# Fitting a nanobody to the POTRA domain of DivIB

The target is the POTRA domain of the Staphylococcus aureus cell division protein DivIB: SKIAHVNINGNNHVSTSKINKVLGVKNDSRMYTFSKKNAINDLEENPLIKSVEIHKQLPNTLNVDITEN

The starting nanobody is: EVQLVESGGRLVRTGGSLRLSCAASGDTVSDYVMGWFRQAPGKEREVVAEIYPIPNTTWHADFVKGRFTISRDNAKNTVYLQMNSLKPEDTAVYYCAARSDFDDPTSYDHWGQGTQVTVSS

Modelled complex:
Amino acid sequence: SKIAHVNINGNNHVSTSKINKVLGVKNDSRMYTFSKKNAINDLEENPLIKSVEIHKQLPNTLNVDITEN
Amino acid sequence: EVQLVESGGRLVRTGGSLRLSCAASGDTVSDYVMGWFRQAPGKEREVVAEIYPIPNTTWHADFVKGRFTISRDNAKNTVYLQMNSLKPEDTAVYYCAARSDFDDPTSYDHWGQGTQVTVSS
Repeated sequence: SKIAHVNINGNNHVSTSKINKVLGVKNDSRMYTFSKKNAINDLEENPLIKSVEIHKQLPNTLNVDITEN
Repeated sequence: EVQLVESGGRLVRTGGSLRLSCAASGDTVSDYVMGWFRQAPGKEREVVAEIYPIPNTTWHADFVKGRFTISRDNAKNTVYLQMNSLKPEDTAVYYCAARSDFDDPTSYDHWGQGTQVTVSS
């Protein structure tokens, strides 16, 4: 399935727009090819982010939970 | 110019649910970041949730704790706020808003007139 929804939570200081750009989810992105590991590593390069959890909620939703420093 | 009209606000008891609607005209919601805001008496207006157009990326403020969900129906040109597990602290006028600048969260420049939500104990 295509990724139809991305829910981003927990960010109070890091903008949702910046997180969205790092995630890089496009209209043609697919649930089965989206790499949670790569996305978490990329997001955690931001020093304001302590940790990231990403959960795939089938068939078409990514839940991204941010914990900030 | 996009014009926004909220509806669905009413009196509900603590623990209840409501769905707010924001009907848009004059332009399509799929070209905007859409937001829900609220303002309680004597308080500053605050952002509750946002939805981005491509893909449907959403953000919700911590104080709604997964109780509220923003969504969009492009075919109906309408944005929704599903509000569950309502608390008296949620009592406010709720506003729908739109911004075309996806990178500036302060640039909301299209606003509805608001709909009153009252949560009784």

The site combines a target strand, His5 to Asn9, a helix face running from Thr16 to Lys21, and nearby loops. The binder's CDR2 initially pairs with the strand through backbone hydrogen bonds, while CDR3 reaches the helix.

Numbering is sequential along each chain, not an antibody scheme. All structures and outcomes here come from prediction, not measurement. Each step mutates the template, meaning the best binder so far.

## Step 1

Asparagine in place of Thr57 is predicted to be damaging. The threonine rests against target Val6, Ile8 and Asn20 and hydrogen-bonds to Asn20. The mutant cannot be placed reliably; perhaps the longer amide fits poorly between strand and helix.

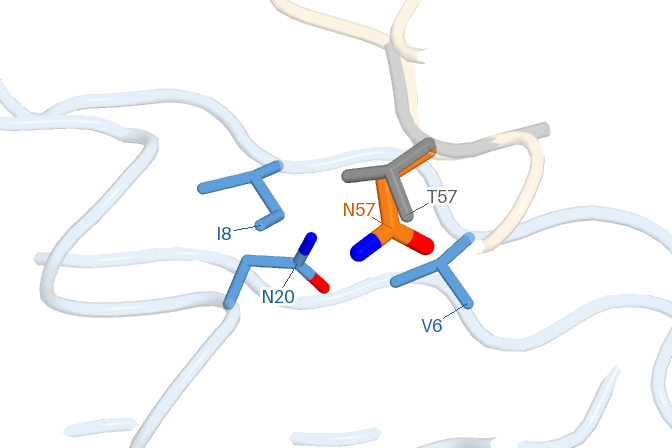
Asparagine (orange) in place of Thr57 (gray), overlaid on the template's pose beside target Val6, Ile8 and Asn20 (blue). The close-ups each come from a single predicted structure, whose polar contacts are dashed; the text counts only contacts that most of the models share.

## Step 2

Together, aspartate in place of Tyr52, histidine in place of Asn56 and threonine in place of Trp59 are predicted to be severely damaging. In the template, both aromatics lie against target Thr16, the tryptophan hydrogen-bonds to target Asn11, and the asparagine's backbone pairs with target Val6. No convincing complex emerges, possibly because so much packing surface goes at once.

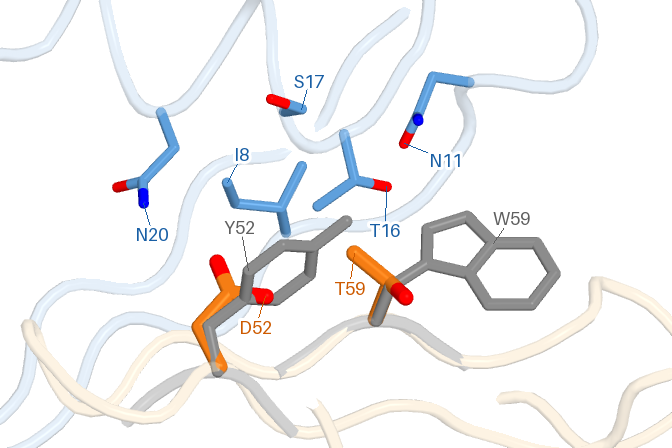
Threonine in place of Trp59 and aspartate in place of Tyr52, overlaid near target Asn11 and Thr16.

## Step 3

Valine in place of Pro55 is predicted to be advantageous and enters the template. Proline touches only target Val25, whereas valine also reaches Ile3, Ala4 and Lys26. This broader packing apparently outweighs two lost hydrogen bonds, from binder Asn56 and Asp62 to target Val6 and Asn12 respectively.

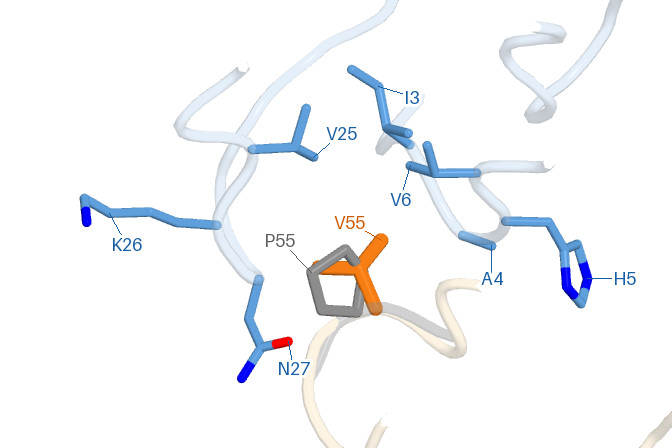
Valine in place of Pro55, with target Ile3, Ala4, Val25 and Lys26.

## Step 4

Phenylalanine in place of Tyr52, with isoleucine in place of both Thr57 and Thr58, is predicted to be damaging. The tyrosine lies on target Thr16 and Ser17, and the threonines hydrogen-bond to target Asn20 and Asn7 respectively. Removing three hydroxyls may suit this polar surface badly, though the mutant's position is uncertain.

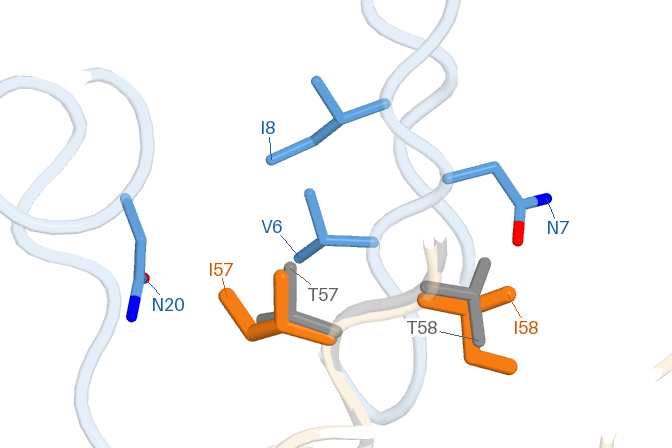
Isoleucines in place of Thr57 and Thr58, with target Asn7 and Asn20.

## Step 5

Tyrosine in place of Val55, aspartate in place of Thr58 and arginine in place of Phe102 are predicted to be very damaging. They alter the valine's loop packing site, a strand-pairing residue, and a CDR3 residue that has a backbone hydrogen bond with target Ser17. Without a dependable model, the cause stays unresolved.

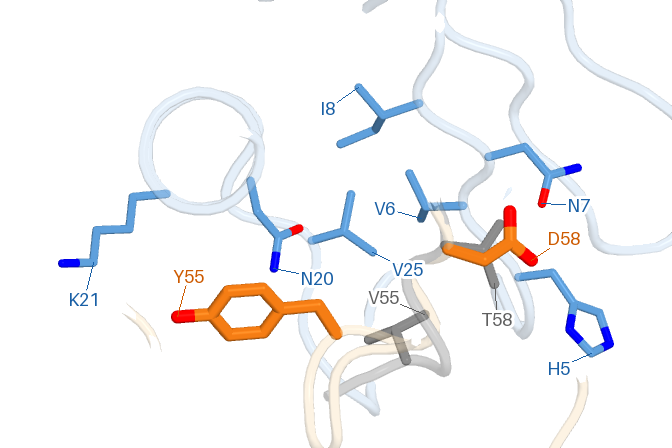
Tyrosine in place of Val55 and aspartate in place of Thr58, overlaid near target Asn7 and Val25.

## Step 6

Aspartate in place of Thr57 is predicted to be strongly damaging, leaving no reliable binding geometry. Burying a charge where threonine meets the hydrophobic target residues Val6 and Ile8 is probably costly.

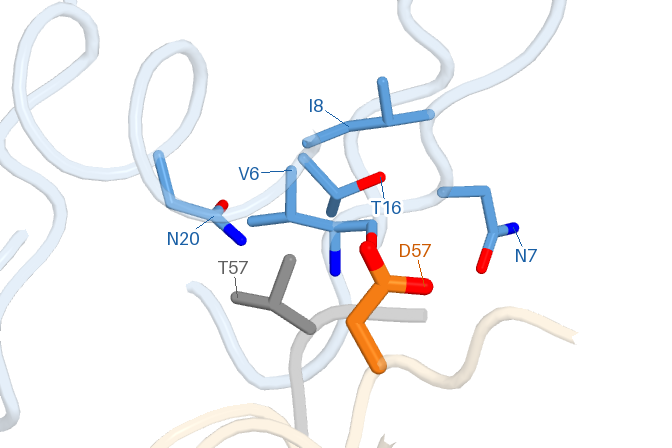
Aspartate in place of Thr57, with target Val6, Ile8 and Asn20.

## Step 7

Combining leucine in place of Tyr52, tyrosine in place of Thr58 and aspartate in place of Phe102 is predicted to be advantageous, and all three carry forward. Leucine keeps target Thr16 and exchanges Ser17 for Asn20. Tyrosine preserves backbone pairing with target Val6 and Ile8, trading a hydrogen bond to Asn7 for packing across His5 and Asn7. Aspartate only grazes target Ser17.

Elsewhere, binder Asn56 regains its bond to target Val6 and touches His5, while binder Val55 reaches target Asn27. Binder Lys65 loses a salt bridge to target Asp65, and binder Asp103 a hydrogen bond to target Ser17. Better strand coverage plausibly helps, but no mutation is isolated.

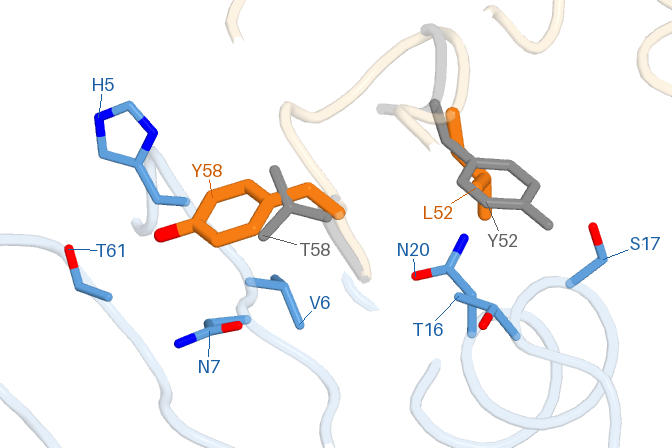
Tyrosine in place of Thr58 and leucine in place of Tyr52, with target His5, Asn7, Thr16 and Asn20.

## Step 8

Isoleucine in place of Leu52, phenylalanine in place of Tyr58 and glycine in place of Asp103 are predicted to be highly damaging. Strand pairing survives, but isoleucine shifts from target Asn20 to Ser17, the ring leaves target His5, and glycine abolishes the salt bridge to target Lys21. Any of these could contribute.

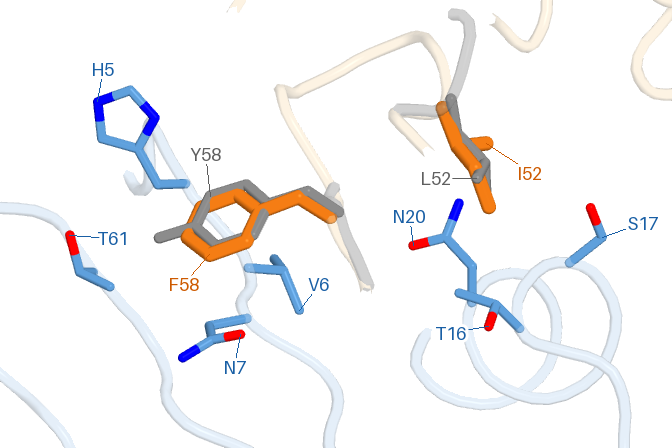
Phenylalanine in place of Tyr58 and isoleucine in place of Leu52, with target His5, Asn7 and Asn20.

## Step 9

With asparagine in place of Leu52, isoleucine in place of Val55 and asparagine in place of Asp103, the predicted effect is severely damaging. The mutant finds no settled position. Disturbed helix and loop packing may be responsible, as may losing the charge opposite target Lys21.

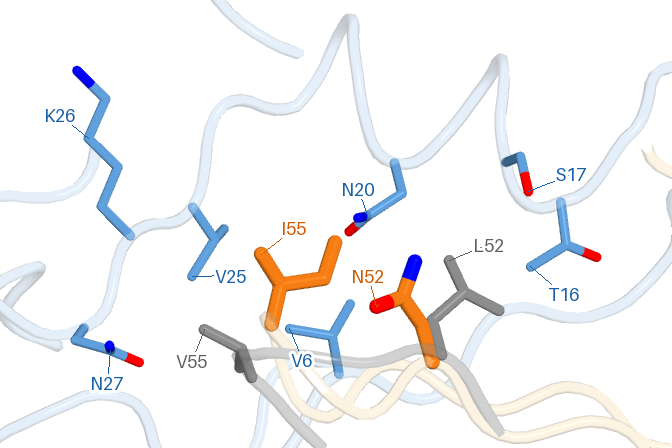
Isoleucine in place of Val55 and asparagine in place of Leu52, overlaid near target Thr16, Asn20 and Val25.

## Step 10

Asparagine in place of Asp31, arginine in place of Leu52 and threonine in place of Tyr58 are predicted to be very damaging, and yield no trustworthy complex. Binder Asp31, in CDR1, has no lasting contact, so likelier causes are a long cation against target Thr16 and Asn20, or the missing ring over target His5.

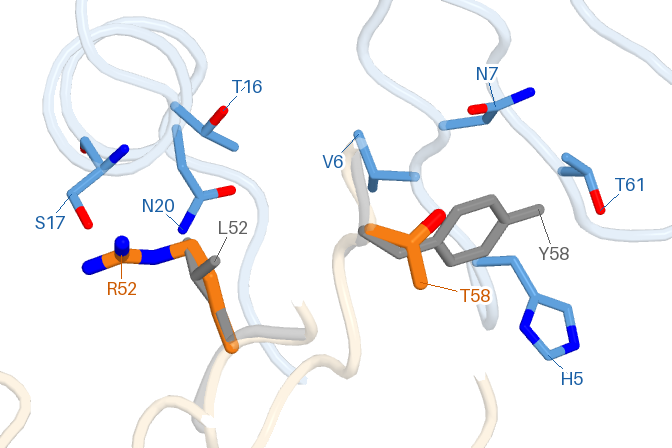
Threonine in place of Tyr58 and arginine in place of Leu52, overlaid near target His5, Thr16 and Asn20.

## Step 11

On its own, aspartate in place of Tyr58 is predicted to be strongly damaging. Backbone pairing and contact with target Asn7 persist, and binder Lys65 recovers its salt bridge, yet binder positions 56 and 58 both release target His5. The side chain seems to matter beyond strand pairing, probably by covering that histidine.

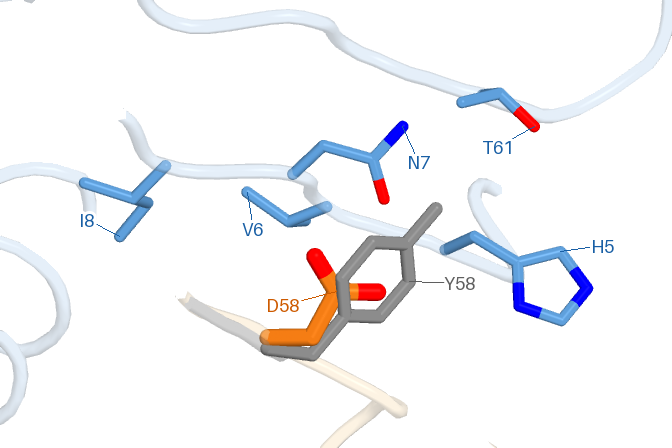
Aspartate in place of Tyr58, with target His5 and Asn7.

## Step 12

Serine in place of Trp59 is predicted to be tolerated, with essentially no change, so the template keeps tryptophan. Both residues touch target Thr16 and hydrogen-bond to Asn11. Serine adds packing and a hydrogen bond at target Ile8, while binder Glu50 engages target Thr16, perhaps compensating for the lost bulk.

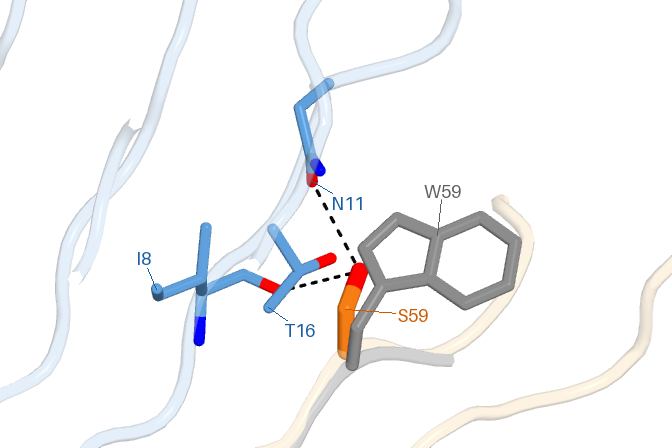
Serine in place of Trp59, with target Ile8, Asn11 and Thr16.

## Step 13

As a set, isoleucine in place of Leu52, tyrosine in place of Val55 and proline in place of Asp103 are predicted to be damaging. Isoleucine keeps leucine's partners. Tyrosine leaves target Val25 and hydrogen-bonds to Asn27. Proline trades the salt bridge with target Lys21 for packing on Lys18 and Lys21 and a backbone bond with Ser15. Binder Asp104 even gains a salt bridge to target Lys18, so the contacts do not clearly explain the decline.

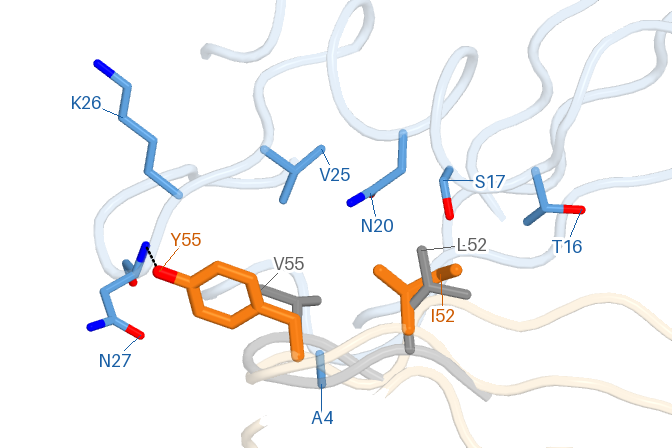
Tyrosine in place of Val55 and isoleucine in place of Leu52, with target Thr16, Val25 and Asn27.

## Step 14

Isoleucine in place of Leu52, leucine in place of Ile54 and lysine in place of Tyr58 are predicted to be highly damaging. Position 54 still only brushes target Asn27, but isoleucine loses target Asn20 and lysine retains only backbone pairing. Uncovering target His5 and Asn7 is a plausible cost.

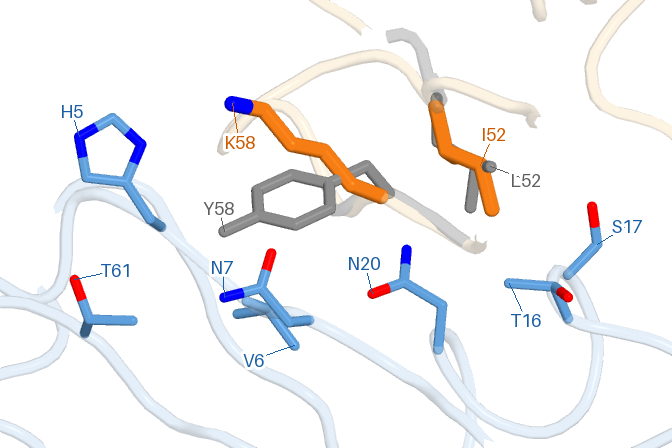
Lysine in place of Tyr58 and isoleucine in place of Leu52, with target His5, Asn7 and Asn20.

## Step 15

Tyrosine in place of Val55, plus leucine in place of both Asn56 and Thr57, is predicted to be severely damaging. This stretch normally follows the target from the Val25 loop onto the strand. Added bulk and losing the hydroxyl that bonds to target Asn20 may explain why no clear arrangement emerges.

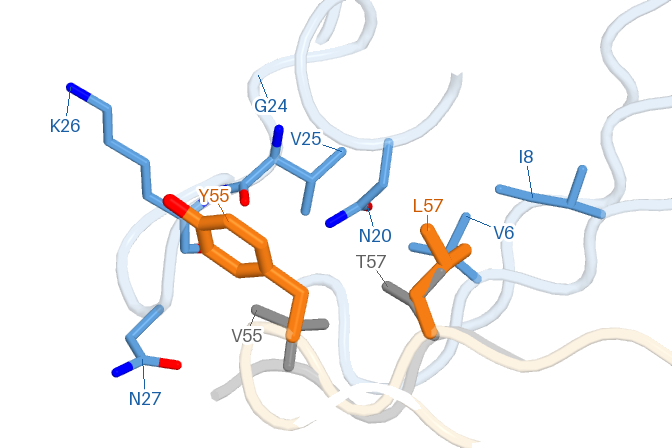
Tyrosine in place of Val55 and leucine in place of Thr57, overlaid near target Val6, Asn20 and Val25.

## Step 16

For isoleucine in place of Thr57, glycine in place of Asp102 and serine in place of Asp103, the predicted effect is damaging. Isoleucine preserves threonine's packing but cannot hydrogen-bond to target Asn20. Neither new CDR3 residue holds a contact, so the bridge to target Lys21 also goes. Either polar loss could matter.

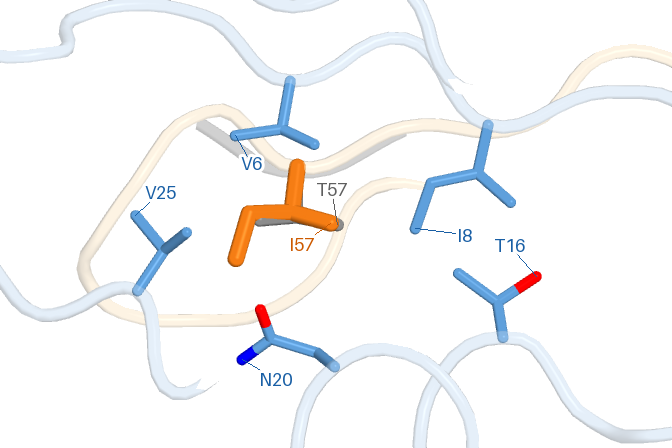
Isoleucine in place of Thr57, with target Val6, Ile8 and Asn20.

## Step 17

Aspartate in place of Asn56, serine in place of Thr57 and histidine in place of Pro105 are predicted to be advantageous and join the template. Aspartate keeps backbone pairing with target Val6 but leaves His5. Serine sheds threonine's packing while retaining the hydrogen bond to target Asn20. Histidine gives up proline's contact with target Ser15, and binder Glu50 gains a hydrogen bond to target Thr16. With so much packing lost, the contacts explain the gain poorly.

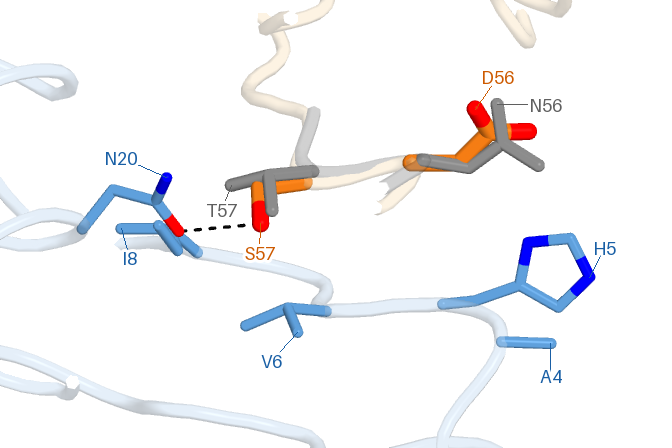
Serine in place of Thr57 and aspartate in place of Asn56, with target His5, Val6 and Asn20.

## What this target wants

The best design comes from step 17, retains the mutations of steps 3 and 7, and is predicted to be far better than the start, with a confidently modelled interface: EVQLVESGGRLVRTGGSLRLSCAASGDTVSDYVMGWFRQAPGKEREVVAEILPIVDSYWHADFVKGRFTISRDNAKNTVYLQMNSLKPEDTAVYYCAARSDDDDHTSYDHWGQGTQVTVSS

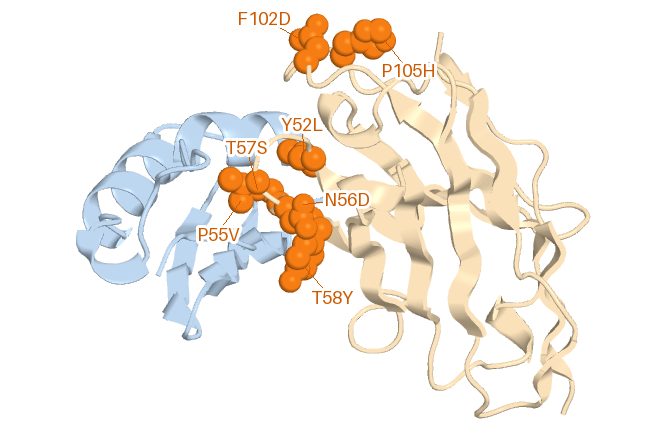
The final complex, with the target pale blue, the binder pale orange and side chains differing from the start as orange spheres.

The predictions favor a CDR2 whose backbone at positions 56 and 58 pairs with target Val6 and Ile8. Around that pairing, they prefer tyrosine at 58 over target His5 and Asn7, compact hydrophobic valine at 55 against target Val25 and Lys26, and a small hydroxyl side chain at 57 for target Asn20. Position 59 accepts tryptophan or serine.

Along the helix, they favor leucine at 52 against target Thr16 and Asn20, and aspartate at 103 opposite target Lys21, although both preferences rest on combined mutations. In the final model, binder Glu50 also hydrogen-bonds to target Thr16, and binder Arg99 and Asp101 to target Ser17.

The clearest things to avoid are aspartate at 57 or 58 and asparagine at 57. Every combination that enlarges Val55 or removes Asp103 also fares worse in prediction.